Scientist: A phenylalanine at the end of a helix marks this site on the CinA C-terminal domain-containing protein from Bacteroidota. The target sequence is: MSSLEKVIASKFKELNKTLSIAESCTGGSICSKIVSNDGASSYFKGGVVCYSTESKINILGLDAKTINNYSVVSKEVCELMAISVKNLFNSDFSIATTGNAGPGKGESNAKIGKVFISVATENNVNTYELNFDGDRKKVINNTILRALELLNDNL

The starting minibinder is: MEEAKLRRYVALAKLIARNMFRQQGIDFDPDSPDFQITIVPKVDDPPPGAVVEVLFPGEPPVELRVVREGDRATIWVYDPDDDTYTEVVFERIR

Modelled complex:
């Protein structure tokens, strides 16, 4: 059991602030990690898993021109995902992830293991470009851990 | 129970529609005469659309199918109890 989830929950409770999450390549696993803690309902407003380019457009409101210009695996798209999910749930903070976990390229030309993580706070959006080694499972697991670490760093 | 479930599905659909319209610069108010809302429960085979899972604490994931076409948003909320969808259509008519 990682104490990181408990530390995050304690910080949100102390701040009286809320969180939402938008996932793509991680498939809901960050949300699952957060809700595994009984205290999550006090701060976690909800999350969405947007698997496809179409779902990012239709749910998160990214326009097709932005995706065509930058790719779904990009800083720009990841930041827009974080901003959009924060607005969707009216939360104070959000996490968004997009990346290529493999084994194929998916909907982008991004190298396998390239992942973006954005943490939106009340005042700004911080985006991190990461490159993980290993197979799909390792890329996803490392993304989950890093997303939680980066969220914690921004609280 | 069926009434409460329908209310939850419609509430979720409204949340999603509000976000979709806001991204177009449209301030969504479901009580405004500027919008028409149509609810069709127990749809067996909705057309293809963007599949999204929405997660809330303490609840199982909720599957949605979503299509946005300008002033119109259609959201199908999956009901695993009977393998049907509730279709909620939001259309700006002003």
């Amino acid at each position: 059991m990682s104490s990181l989830e408990k530390v995050i929950a304690s910080k949100f409770k102390e701040l009286n602030k809320t969180l939402s999450i938008a996932e793509s390549c991680t498939g809901g696993s960050i949300c699952s990690k957060i809700v595994s803690n009984d205290g999550a309902s006090s701060y976690f407003k909800g999350g969405v898993v947007c698997y496809s380019t179409e779902s990012k457009i239709n749910i998160l409101g990214l326009d097709a021109k932005t995706i065509n210009n930058y790719s779904v695996v990009s800083k720009e798209v990841c930041e827009l995902m974080a901003i959009s999910v924060k607005n969707l749930f009216n939360s104070d903070f959000s996490i968004a992830t997009t990346g290529n976990a493999g084994p194929g390229k998916g909907e982008s030309n991004a190298k396998i293991g390239k992942v973006f993580i954005s943490v939106a706070t009340e005042n700004n959006v911080n985006t991190y470009e990461l490159n993980f080694d290993g197979d799909r499972k390792k890329v996803i697991n490392n993304t989950i851990l890093r997303a939680l670490e980066l969220l914690n760093d921004n609280l | 129970m069926e009434e409460a479930k329908l209310r939850r599905y419609v509430a979720l659909a409204k949340l999603i529609a509000r976000n979709m319209f806001r991204q177009q610069g449209i301030d969504f108010d479901p009580d405004s005469p500027d919008f028409q809302i149509t609810i069709v429960p127990k749809v067996d085979d909705p057309p293809p659309g963007a599949v999204v899972e929405v997660l809330f604490p303490g609840e199982p994931p909720v599957e949605l199918r979503v299509v946005r076409e300008g002033d119109r948003a259609t959201i199908w909320v999956y009901d695993p109890d009977d393998d049907t969808y509730t279709e909620v259509v939001f259309e700006r008519i002003r």

How does it sit?

Colleague: A binder helix lies against the target's F89, L88 and I59, while a binder strand pairs with the target's G47 to V49. All structures and outcomes here are computed predictions, with no assay behind them.

Scientist: Take A50E+P57S. The binder's A50 rests on the target's E54 and S55, and P57 on its S41 and F44. Is this mutant preferred to the starting design?

Colleague: No, the starting design is predicted to bind far better. The mutant has no reliable pose. Glutamate may repel the target's E54, and serine lacks proline's rigid ring, but either could be responsible.

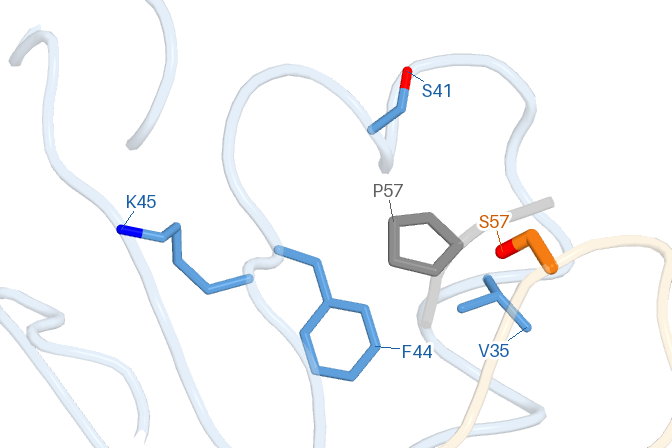
P57S laid onto the starting pose near S41 and F44, with the old side chain gray, the new one orange and target residues blue. In every panel, a dashed line is a polar contact in that particular model; only those that persist from model to model count as bonds in the text.

Scientist: P57K+V67A changes that proline again, plus a valine with no lasting target contact. Is it an upgrade?

Colleague: No, a large predicted downgrade, again without a dependable pose. Both mutants lacking P57 fare badly, suggesting its ring shapes the loop against the target's F44, though neither changes it alone.

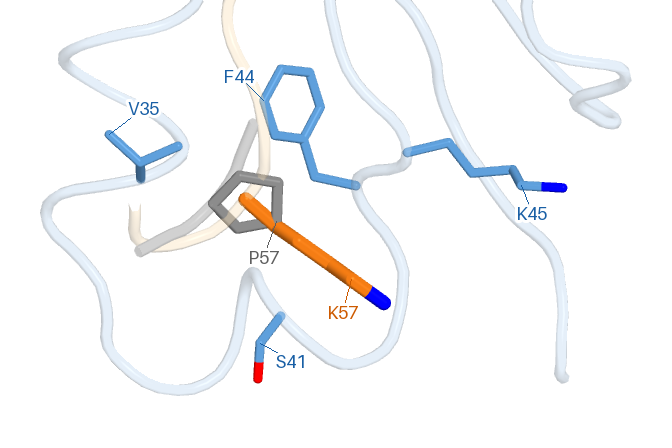
P57K near the target's V35, S41, F44 and K45.

Scientist: The binder's E53 pairs backbones with the target's V49 and touches Y51, while V54 meets the target's V48 and F89. Can E53D+V54S out-bind the starting design?

Colleague: No, it is expected to fall far short, and its placement is uncertain. Serine removes a hydrophobic contact, and both new residues suit strands less well, so the pairing may suffer.

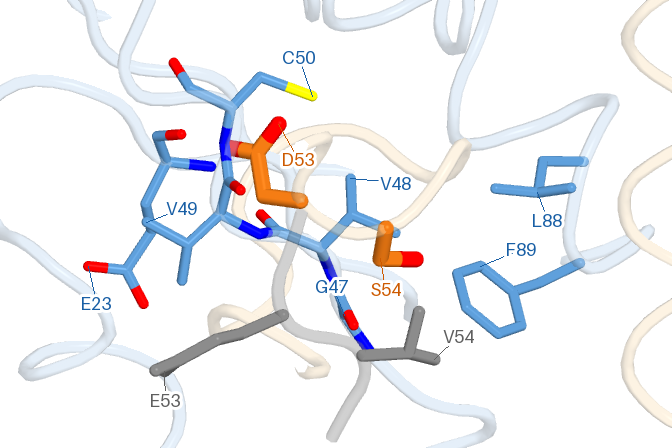
E53D+V54S laid onto the starting pose near the target's V48, V49 and F89.

Scientist: What do you expect of I16E+V51Y? The binder's I16 leans on the target's L88, and V51 only grazes the target's V49, Y51 and S55.

Colleague: Probably much weaker binding, with no convincing pose. A charge against leucine seems costly, although the bulky tyrosine could contribute.

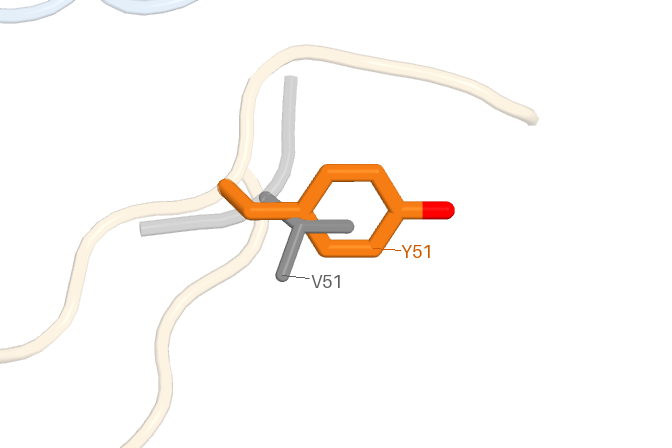
V51Y laid onto the starting pose, with no target residue close enough to draw.

Scientist: The binder's loop residue F56 lies against the target's F89. Is F56M worse at binding?

Colleague: No, it is predicted to be far better and becomes the current lead. M56 still touches F89. The binder's I16 and Q23 gain contacts with the target's I59, and A50 with N58, while V54 leaves V48. Flexible methionine may let the interface settle more comfortably than a rigid ring does.

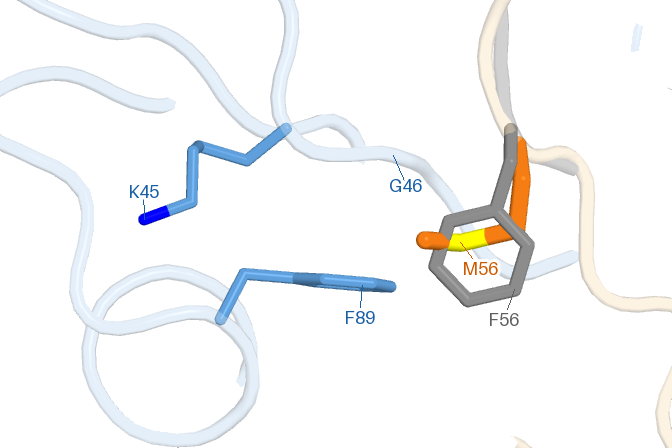
F56M beside the target's K45, G46 and F89.

Scientist: In the binder's helix, L15 covers the target's L88 and F89, while R18 has no regular contact. Is L15Q+R18S preferred to the current lead?

Colleague: No, the current lead binds far better in the prediction. Q15 trades that packing for a hydrogen bond to L88's backbone, and S18 makes no steady contact. The binder's R22 loses its bond to the target's N87, and Q23 shifts from I59 to L60 and G61. Lost hydrophobic cover is the likelier cause, though R18S may affect the helix.

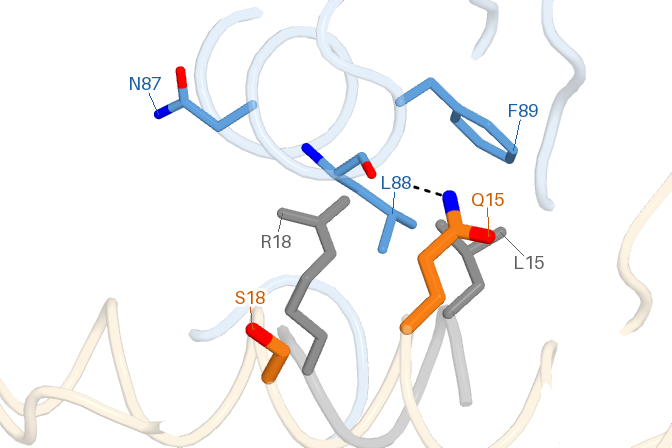
L15Q+R18S near the target's N87, L88 and F89.

Scientist: Is R22M+A50L an upgrade? The binder's R22 hydrogen-bonds to the target's N87 backbone, and A50 now sits against E54 and N58.

Colleague: No, a steep computed downgrade, with no trustworthy pose. Methionine cannot replace arginine's hydrogen bond, and leucine may be too large for alanine's spot.

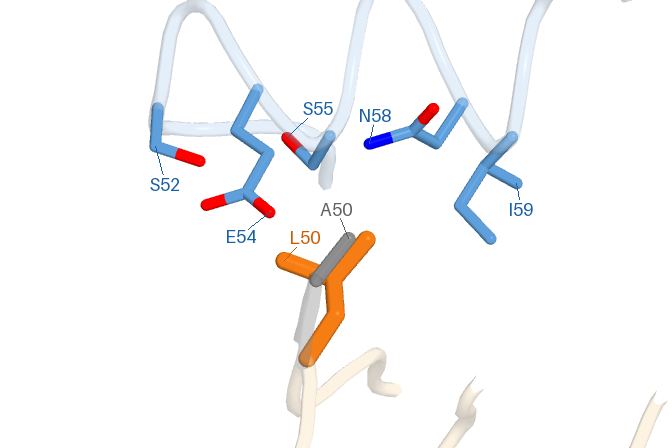
A50L near the target's E54, S55, N58 and I59.

Scientist: Can A50Q alone, against that same E54 and N58, out-bind the current lead?

Colleague: No, it is predicted to fall far short, and it also lacks a clear pose. Charged, hydrophobic and neutral polar replacements have all fared badly, this one by itself, so size is probably the problem.

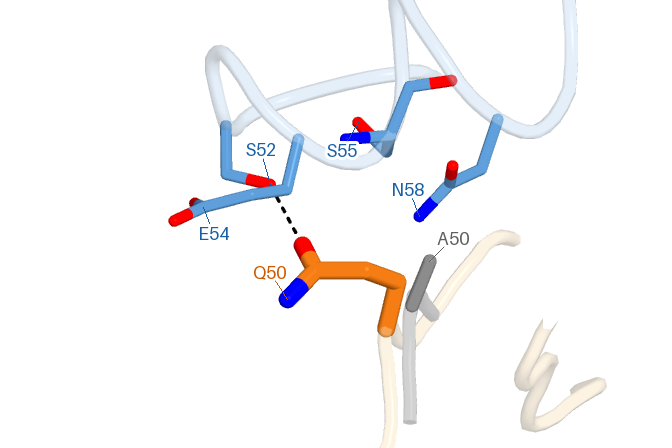
A50Q near the target's S52, E54, S55 and N58.

Scientist: V66, on another binder strand, touches the target's I59. What is the expected outcome of V66M?

Colleague: Probably greatly diminished binding. M66 reaches both I59 and N58, but the binder's Q23 loses its hydrogen bond to I59. The longer side chain may crowd this corner despite adding a contact.

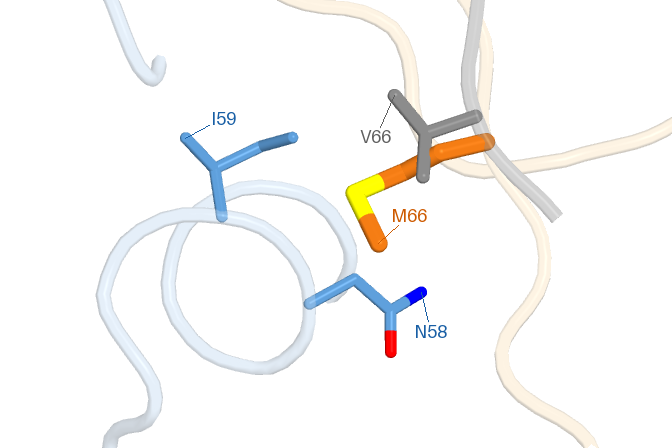
V66M beside the target's N58 and I59.

Scientist: The binder's Q23 bonds to the target's I59 backbone and touches G61. L55 meets the target's C31 and pairs backbones with G47. Is Q23N+L55V worse?

Colleague: No, it is modelled as better and becomes the current lead. N23 keeps the G61 contact without the hydrogen bond, and V55 keeps both of leucine's interactions. The contacts don't explain the gain. Valine's preference for strands might help, but neither substitution can be credited alone.

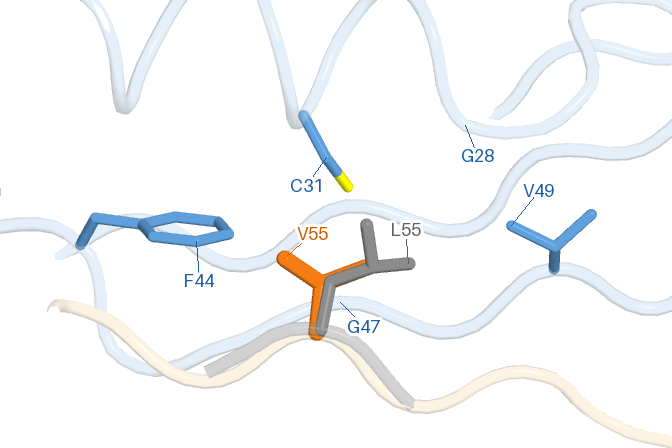
L55V near the target's C31, F44, G47 and V49.

Scientist: With the binder's V55 on C31 and G47, and M56 on F89, is V55K+M56R preferred?

Colleague: No, the current lead is expected to bind far better. Both new residues keep those contacts, and K55 adds a hydrogen bond to the target's G28 backbone. The binder's V52 shifts from V48 to C50. Placing two charges against nonpolar surface probably costs more than that bond returns.

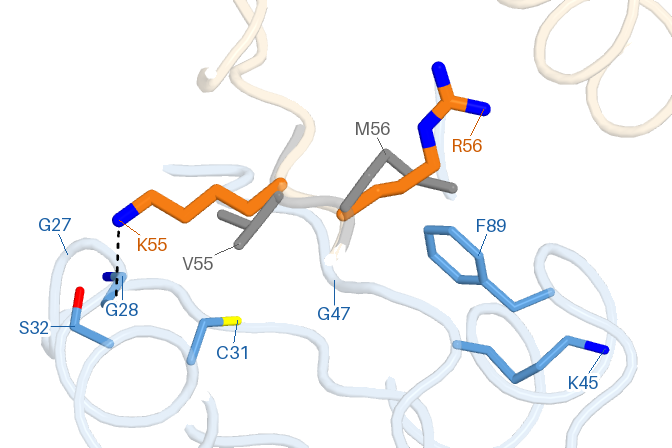
V55K+M56R near the target's G28, C31, G47 and F89.

Scientist: Is N23Q+M56P an upgrade? It replaces the binder residues touching the target's G61 and F89.

Colleague: No, a large predicted downgrade. Q23 touches G61 and bonds to its backbone, but P56 loses F89. The binder's P57 slides from S41 and F44 to K45, V52 leaves V48, and V55 packs against G47. Glutamine served in an earlier lead, so I suspect the new proline distorts the loop.

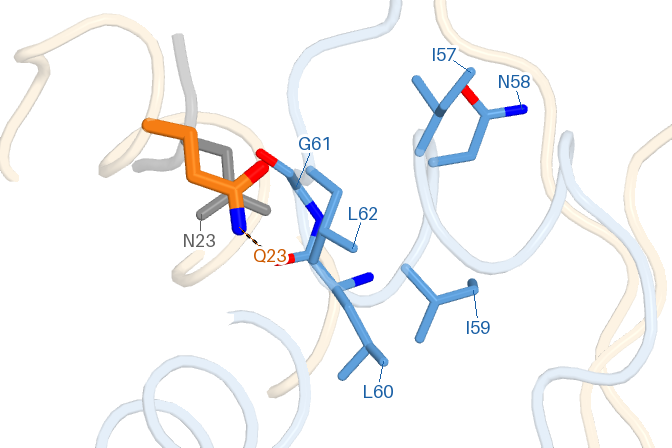
N23Q near the target's I59, L60 and G61.

Scientist: The binder's V51 only brushes the target's V49 and S55. Can V51T out-bind the current lead?

Colleague: No, it is a predicted tie, so valine stays. Threonine brushes the same residues, and its similar shape presumably serves equally well at such a peripheral position.

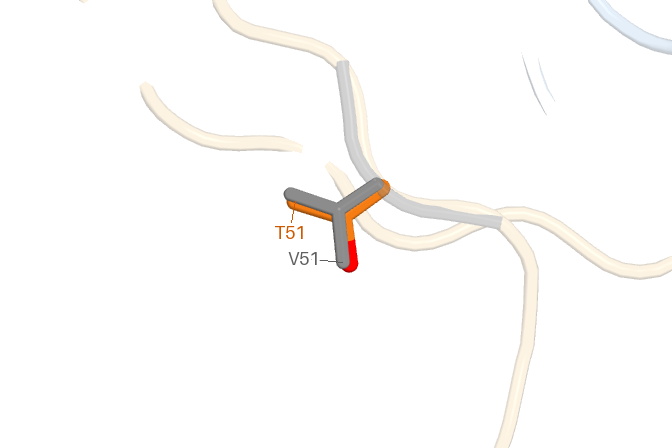
V51T, with no target residue near enough to show.

Scientist: What about E53N, where the binder's glutamate touches the target's V49 and pairs with its backbone?

Colleague: Probably unchanged binding, and the current lead stands. N53 keeps both interactions, so the negative charge appears dispensable.

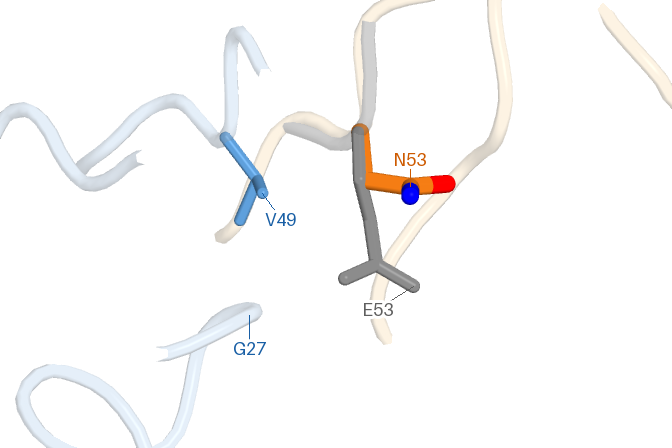
E53N near the target's G27 and V49.

Scientist: The binder's N19 started out bonded to the target's I59 backbone and touching L88, while D82 has no lasting contact. Is N19H+D82E worse?

Colleague: No, it is predicted to be better and becomes the current lead. H19 hydrogen-bonds to both the backbone and side chain of the target's S84, and packs against S84, N87 and L88. The binder's R22 loses its N87 bond, and E82 makes no steady contact. Histidine's polar ring, able to bond and pack at once, is the likely source, though it isn't tested alone.

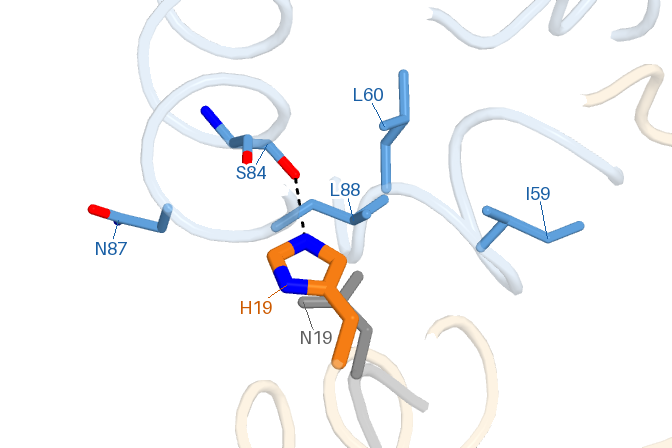
N19H near the target's I59, S84, N87 and L88.

Scientist: Is E53I preferred, given that the binder's E53 still touches and pairs with the target's V49?

Colleague: No, neither is expected to bind better, so glutamate stays. I53 makes the same contacts. With asparagine also tolerated, this position seems to work mainly through its backbone. That points to V54S in the earlier E53D+V54S loss, although aspartate isn't cleared.

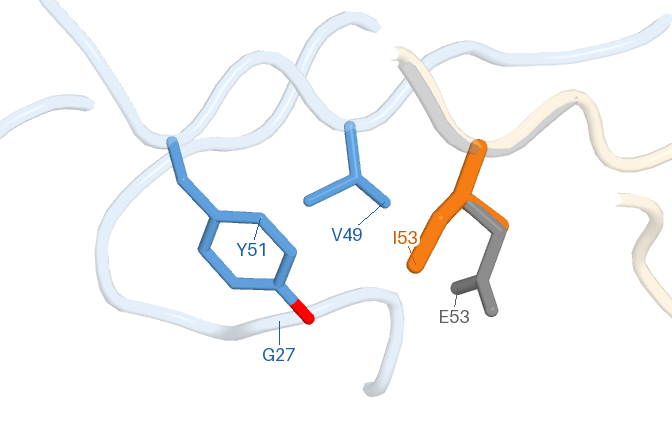
E53I near the target's G27, V49 and Y51.

Scientist: Which design is best overall?

Colleague: The one carrying N19H+Q23N+L55V+F56M+D82E, which has a confidently modelled interface and is predicted to bind far better than the start. Its sequence is: MEEAKLRRYVALAKLIARHMFRNQGIDFDPDSPDFQITIVPKVDDPPPGAVVEVVMPGEPPVELRVVREGDRATIWVYDPDEDTYTEVVFERIR

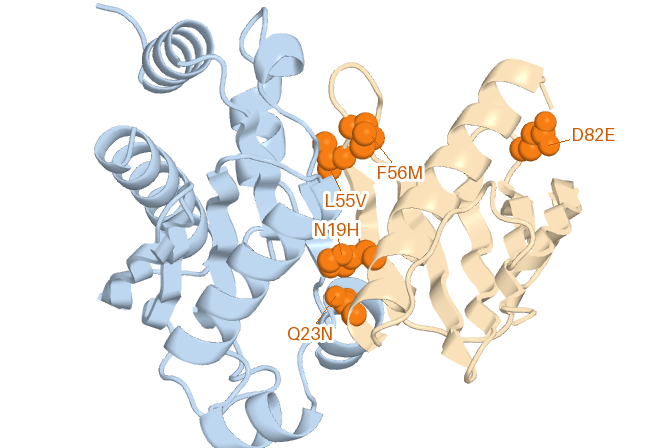
The final complex, with the target pale blue, the binder pale orange and side chains that differ from the start as orange spheres.

Scientist: So what does this target want from a binder?

Colleague: The predictions favor a strand that pairs with the target's G47 and V49 through binder positions 55 and 53, with hydrophobic side chains around it. In the best design, the binder's V52 meets V48, C50 and I59, V55 meets C31 and F44, and I16 and V66 meet I59. The target's F89 is covered by L15 and by M56, which is clearly favored over phenylalanine. P57 rests on S41 and F44.

At the polar rim, they favor the designs with H19, which bonds to the target's S84, and N23, which in the final model bonds to the I59 and L60 backbones. Binder positions 51 and 53 allow some variation.

They argue against enlarging the binder's A50 or putting methionine at 66. Less certainly, since those substitutions come in pairs, they warn against polar or charged residues at 15, 16, 54, 55 and 56, adding proline at 56, or removing it at 57.